Reshaping a nanobody against glutaredoxin 1

The nanobody covered a patch of glutaredoxin 1 from Faunimonas pinastri where a leucine-bearing helix lies beside an exposed strand edge, with charged residues around the rim.

Target sequence: MANFRVYGFETCPFCKRALNMLLLDGATIDYVKLPTLEERTAWMDERGFVDGDRTFPKVYLVDKEQEVLIGGSDALELYLHTQRAIDEQIAA

Starting nanobody: QVKLEESGGGLVQAGGSLRLSCAASERVFSRNNMAWFRQAPGAEREFVAVISRDGRSTYYADSVKGRFTISRDNAKVTVYLQMNNLKREDTAVYFCAVTPIKDLETSPSDYFYWGQGTQVTVSS

Here is the predicted structure of the unmutated complex.
């Protein structure tokens, strides 16, 4: 099973959407909460996100110790849809 | 449609026991942490107990520790709450809930699907 890490915060609707999609996919989620604006701003600065990319959630695919950015909730939806299509093709 | 269905509630005398069950309609929930919460009249929803997806880790609210036991049967996709030595203050609607978050979370905001609840009433 793929492991995911989601950076977000409690009142973020798109974060909740991402977590719900992952729940229905049966994924394991490491949810990293950044509850204050200060924490979110510092995290974005540290990671180099700028302008329109300074949004949440940030969803990562985790393989061992490596994070690969998928994106936000729309990108996650596309990723999961694509993986389902690939899995169905392999099972055929 | 994802569904959680609680059962086993009812009226019980103080000092008695009840066993609640929560069955999930989707096998995918066997991969997720599940918890019980409760809500007494006029109160906010309160954490009761949570169990990890593999059933090996549990965490309890202080008010129920030693009296309540959470367990699960992943083949049946069901979580249980054994409630012993019940007290009047345990009277509430009990809800089961599921979260995709791997940590043992105690906040209702971290739980994404909820049952309809089952009433537990403890009489004197």
């Amino acid at each position: 099973m793929a492991n995911f890490r989601v950076y977000g915060f409690e009142t973020c609707p798109f974060c909740k959407r991402a977590l719900n999609m992952l729940l229905l996919d049966g994924a394991t989620i490491d949810y990293v909460k950044l509850p204050t604006l200060e924490e979110r701003t510092a995290w974005m600065d540290e990671r180099g996100f700028v302008d329109g990319d300074r949004t949440f959630p940030k969803v990562y695919l985790v393989d061992k110790e490596q994070e690969v950015l998928i994106g936000g909730s729309d990108a996650l939806e596309l990723y999961l849809h694509t993986q389902r299509a690939i899995d169905e093709q392999i099972a055929a | 449609q994802v569904k959680l269905e609680e059962s086993g509630g009812g009226l019980v005398q103080a000092g008695g026991s009840l066993r609640l069950s929560c069955a999930a309609s989707e096998r995918v929930f066997s991969r997720n942490n599940m918890a019980w919460f409760r809500q007494a009249p006029g109160a906010e929803r309160e954490f009761v107990a949570v169990i990890s997806r593999d059933g090996r880790s549990t965490y309890y609210a202080d008010s129920v520790k030693g009296r309540f036991t959470i367990s699960r049967d992943n083949a049946k996709v069901t979580v249980y709450l054994q409630m012993n030595n019940l007290k009047r203050e345990d009277t509430a609607v009990y809800f089961c809930a599921v979260t995709p978050i791997k940590d043992l979370e105690t906040s209702p905001s971290d739980y994404f699907y909820w049952g309809q609840g089952t009433q537990v009433t403890v009489s004197s």

Numbering is sequential along each chain, rather than by an antibody scheme. All structures were computed, and changes in binding reflect a model's assessment of each interface rather than measurements. CDR3 made most of the starting contacts, reaching target L19, N20, L23 and L24 on the helix and I29 to K33 on the strand.

Trial 1 made M34I+P100A. Binder M34, in CDR1, had no stable contact, while P100, in CDR3, lay against target L19, L23 and I29 and shared a backbone hydrogen bond with I29. The pair scored far above the starting design and became the parent sequence. A100 kept all but the L19 contact, binder F112 gained L23, and I34 stayed off the target. Alanine may have let the loop settle more closely, though neither mutation was tested alone.

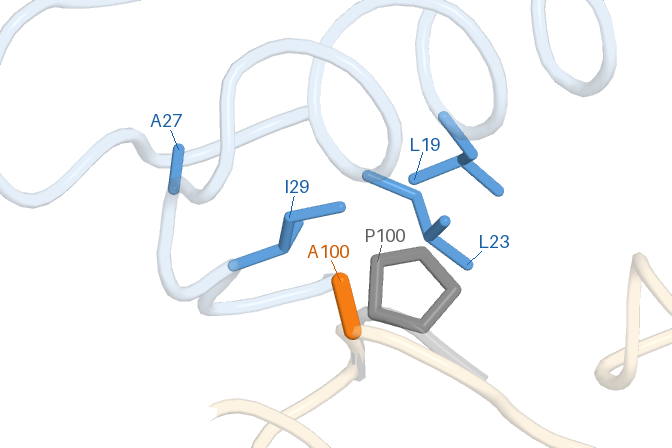
P100A beside target L19, L23 and I29, with the old side chain gray, the new one orange and target residues blue. Throughout, dashed lines are the polar contacts of just the one model drawn; the text follows the consensus of the predictions, so the two can differ.

Trial 2, I101T, changed a CDR3 residue resting on target Y31. It was expected to reduce affinity sharply. The model found no reliable binding arrangement, perhaps because a smaller, polar side chain suits this hydrophobic spot poorly.

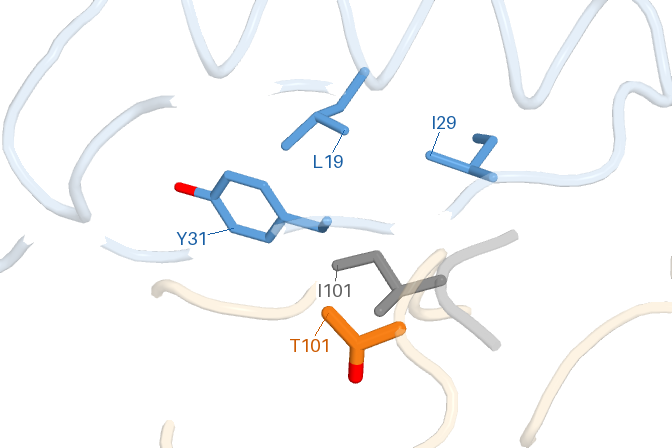
I101T with target L19, I29 and Y31.

Trial 3 tried F112Y+Y113W. Binder F112 touched target K16, L19 and L23, while Y113 hydrogen-bonded to N20 and lay across N20, L23 and L24. The variant was a much poorer predicted binder and could not be placed with confidence. Either larger ring might have crowded the helix.

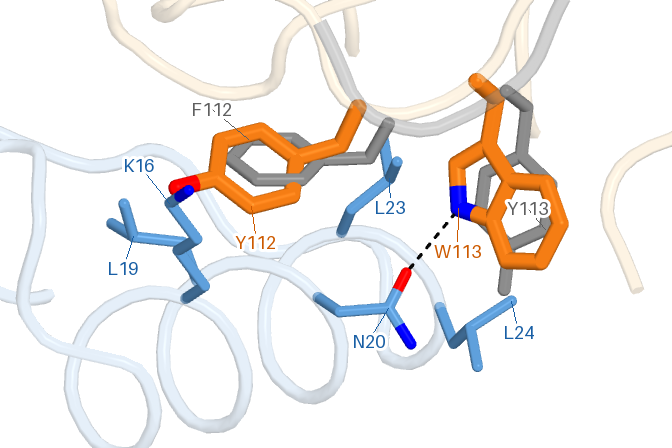
F112Y+Y113W with target K16, L19, N20, L23 and L24.

In trial 4, T99S trimmed a CDR3 residue that only grazed target L23. It scored about level with the parent sequence and was not kept. Serine grazed L23 too, and binder S109 gained a hydrogen bond to target K16 involving the backbone. The threonine methyl apparently mattered little.

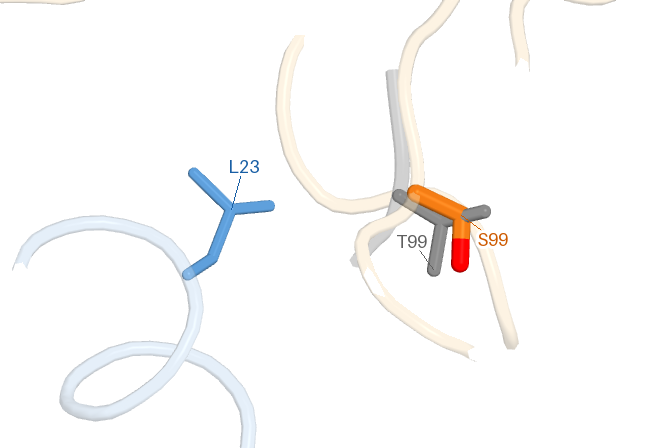
T99S next to target L23.

Trial 5 combined R27T+S109I. Binder R27, in CDR1, hydrogen-bonded to the backbone of target L24 and D25, while S109 now only brushed E10 and K16. The calculation disfavored the pair. I109 settled against E10, but T27 lost steady contact. Arginine suits the exposed carbonyls at a helix end, so its removal may have been the cost.

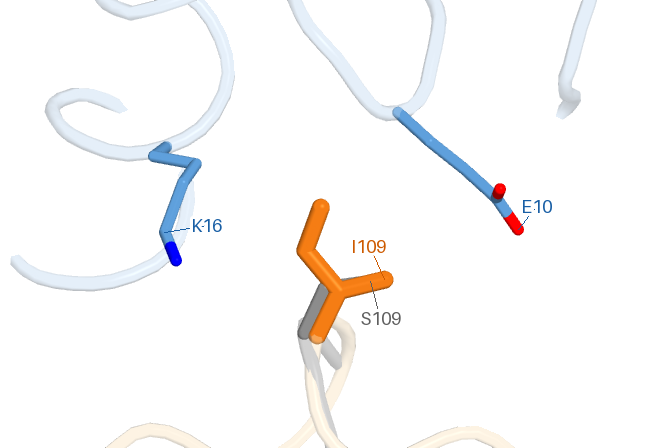
S109I with target E10 and K16.

Trial 6 introduced K102W, where the binder's lysine touched target I29 and D30 and made a backbone hydrogen bond with I29. This scored far below the parent sequence. Tryptophan kept that bond but lay against target M1 and T28, while binder R53 lost its hydrogen bond to T28 and F112 left K16. The ring probably disturbed its neighbors, and it removed a positive charge beside acidic D30.

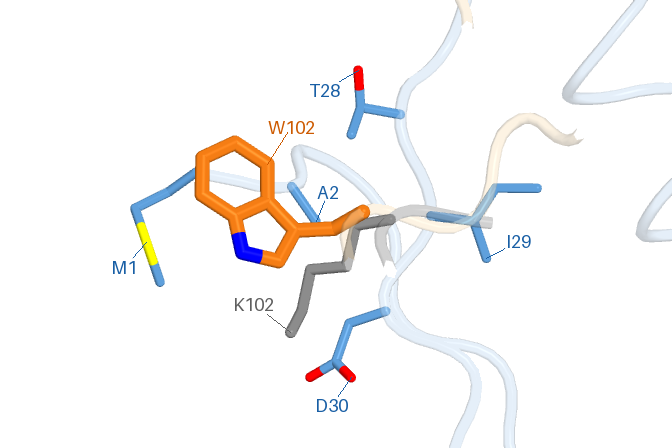
K102W with target M1, T28, I29 and D30.

Trial 7, A100I, enlarged the binder residue lying against target L23 and I29. The calculation strongly disfavored it and gave no dependable complex. Since alanine and proline had both fitted, the space probably needs a compact side chain.

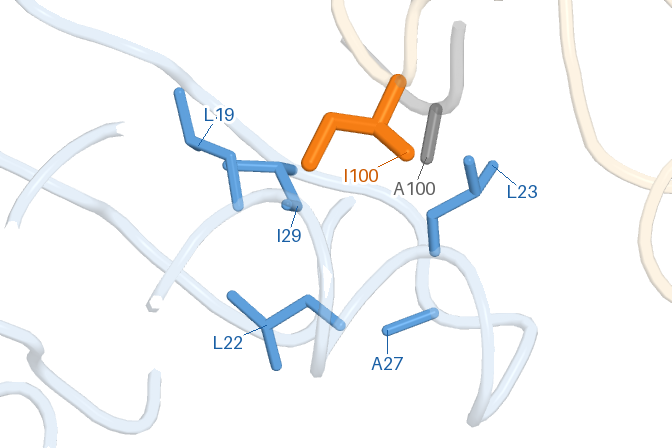
A100I among target L19, L22, L23 and I29.

Trial 8 made R27Q+S109A+F112Y, changing the binder's link to the target L24 and D25 backbone, its light touch on E10 and K16, and its ring on K16, L19 and L23. The trio was expected to reduce affinity greatly. Its placement was uncertain; F112Y was shared with trial 3, making it a suspect without isolating it.

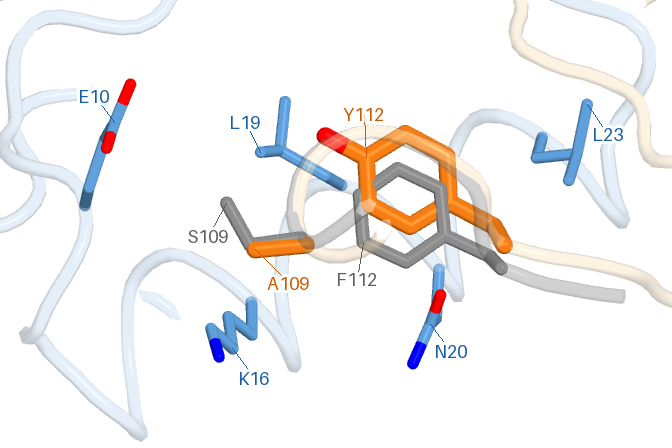
F112Y and S109A with target E10, K16, L19 and L23.

Trial 9 paired K102P+S109D, at the binder residue bonded to target I29 and the serine near E10 and K16. The result was a far poorer predicted binder, with no trustworthy structure. Proline lacks the backbone NH used in strand pairing, and aspartate could repel E10, so either might have been responsible.

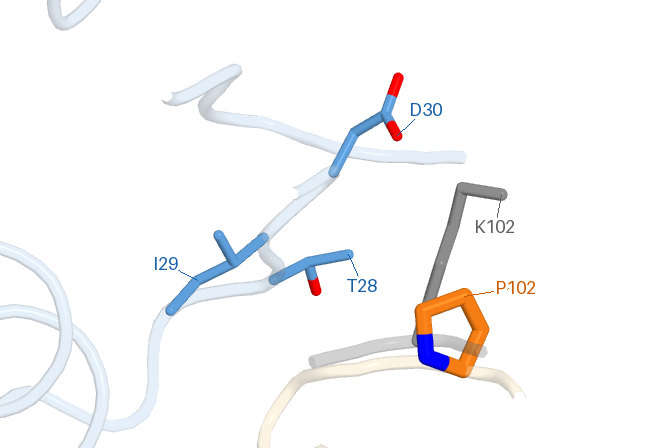
K102P with target T28, I29 and D30.

Trial 10 tested I101V+Y113H, shrinking the binder residues on target Y31 and on N20, L23 and L24. It scored far below the parent sequence. V101 still touched Y31, and H113 kept the N20 hydrogen bond but packed only against L23. Binder F112 gained N20, while R53 lost its T28 hydrogen bond and K102 its packing against I29, suggesting a looser fit along the strand.

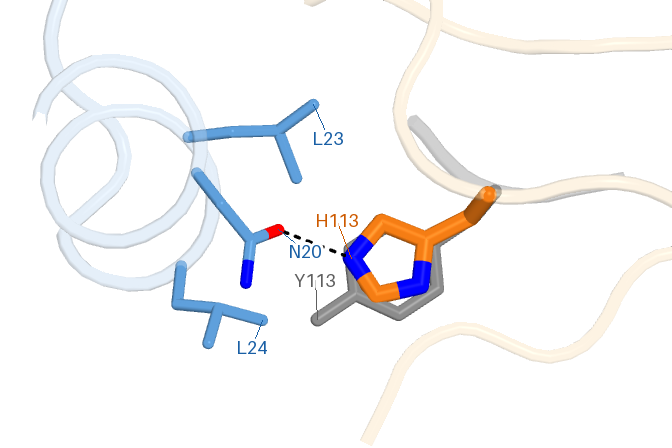
Y113H with target N20, L23 and L24.

Trial 11 made R31N+R53L+D110S. Binder R31 touched target G26, R53 in CDR2 lay against and hydrogen-bonded to T28, and D110 formed a salt bridge with K33. The calculation heavily disfavored the combination. N31 held on to G26, but L53 lost contact and S110 barely reached E10 and K33. Two polar links had gone with nothing to replace them, a plausible cause.

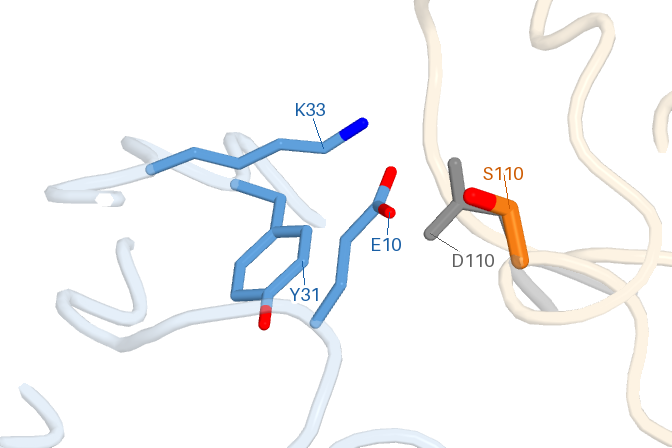
D110S with target E10, Y31 and K33.

Trial 12, R53K+D110W, altered the same links to target T28 and K33. It was a poorer predicted binder. K53 kept the hydrogen bond but not the packing, while W110 spread over target E10, L19, Y31 and K33. Binder I101 gained L19, and K102 lost its packing against I29. The cost of the lysine may have outweighed any gain from the ring.

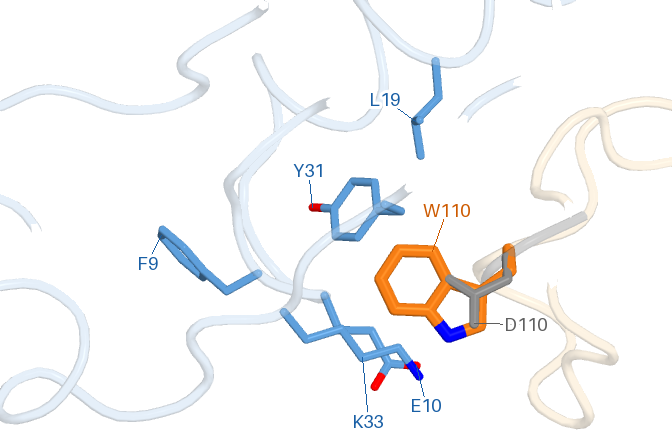
D110W with target E10, L19, Y31 and K33.

Trial 13 made Y113I, replacing the binder tyrosine on target N20, L23 and L24. The mutation was expected to reduce affinity. Isoleucine touched only L23, so the tyrosine's hydrogen bond and broader cover probably helped in this parent sequence.

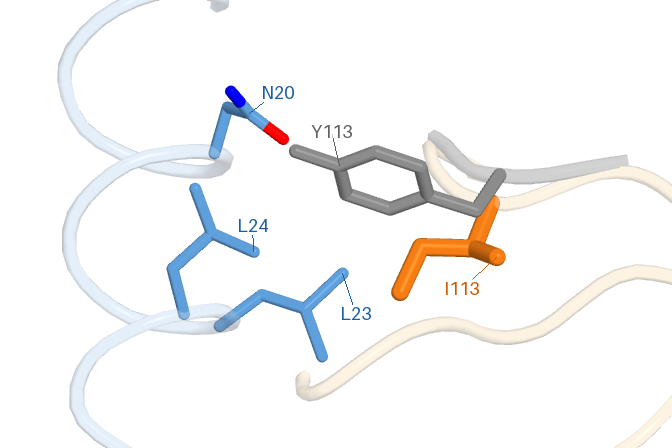
Y113I with target N20, L23 and L24.

Trial 14 took R53L alone, at the binder's contact with target T28. It scored far below the parent sequence, and no convincing complex emerged. Leucine lacks arginine's reach and polar tip, and this mutation could by itself have accounted for trial 11.

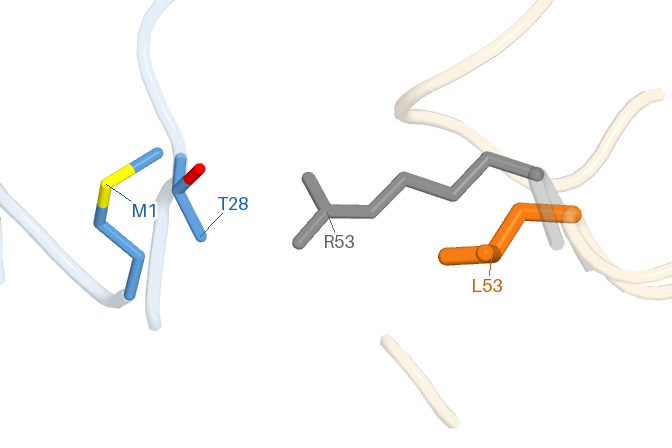
R53L with target M1 and T28.

Trial 15, F112P, removed the binder's aromatic ring from target K16, L19 and L23. The calculation favored it, and it became the parent sequence. P112 sat on N20 and L23, binder N32 and V98 gained L23, and I101 reached L19, although K102 stopped packing against I29. A compact, rigid residue probably let the surrounding loops close on the helix.

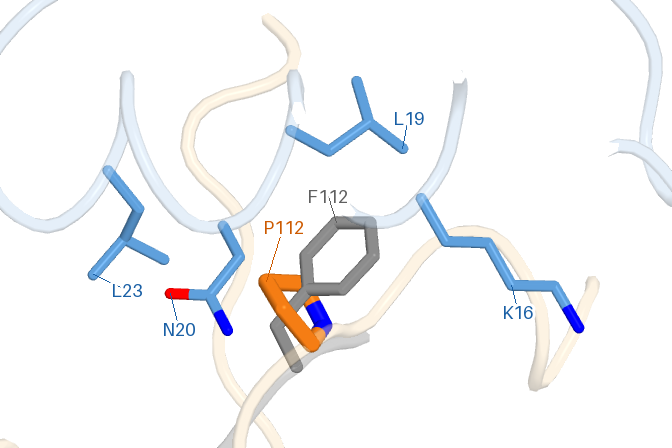
F112P with target K16, L19, N20 and L23.

Trial 16 combined R31L+D110W+Y113S. Binder R31 now only skimmed target D25 and G26, D110 paired with K33 but sat near the like-charged E10, and Y113 still covered N20, L23 and L24. The combination was expected to enhance affinity and was kept. L31 rested on G26, W110 covered E10, Y31 and K33, and S113 just brushed L23. Binder V2 gained L23 and P112 gained L19, while N32 left L23. Relieving repulsion and adding packing may have offset the lost tyrosine, but the individual contributions remained unresolved.

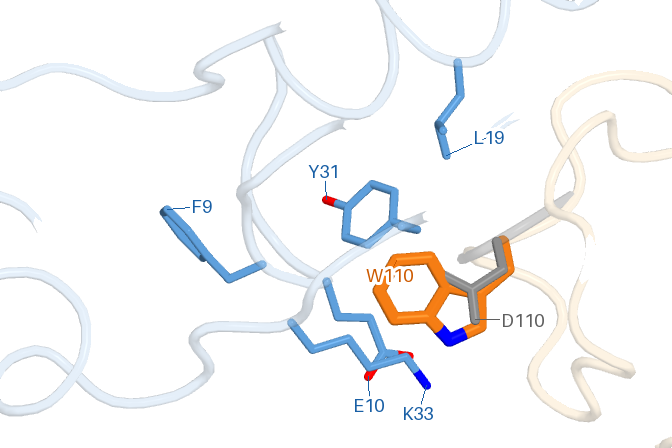
D110W against target E10, Y31 and K33.

The best design carried R31L+M34I+P100A+D110W+F112P+Y113S. It was a far better predicted binder than the start, with a confidently modelled interface.

Final nanobody: QVKLEESGGGLVQAGGSLRLSCAASERVFSLNNIAWFRQAPGAEREFVAVISRDGRSTYYADSVKGRFTISRDNAKVTVYLQMNNLKREDTAVYFCAVTAIKDLETSPSWYPSWGQGTQVTVSS

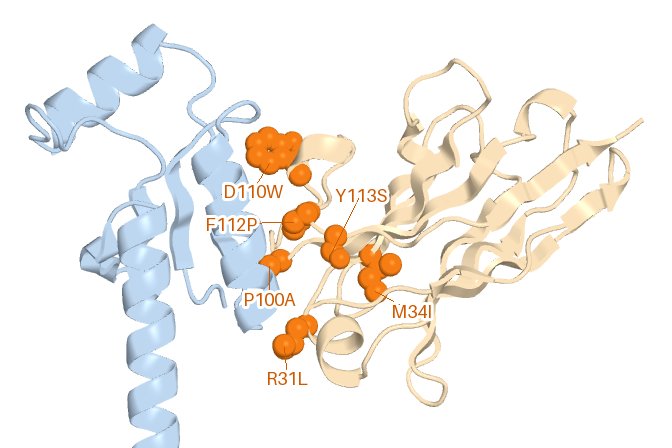
The final complex, with the target pale blue, the binder pale orange and side chains that differ from the start as orange spheres.

For this target, the predictions favor backbone pairing of binder positions 100 and 102 with target I29, alongside close hydrophobic packing on L19 and L23. That means a small residue at binder 100, isoleucine at 101 against target Y31, and compact proline at 112. Around the rim they favor lysine at 102 beside target D30, arginine at 53 on T28, and probably arginine at 27 by the D25 backbone. Tryptophan at 110, across target E10, Y31 and K33, and serine at 113 had support only in combination. The predictions argue against bulk at 100 or 102, threonine at 101, leucine at 53 and, less certainly, proline at 102 or tyrosine at 112.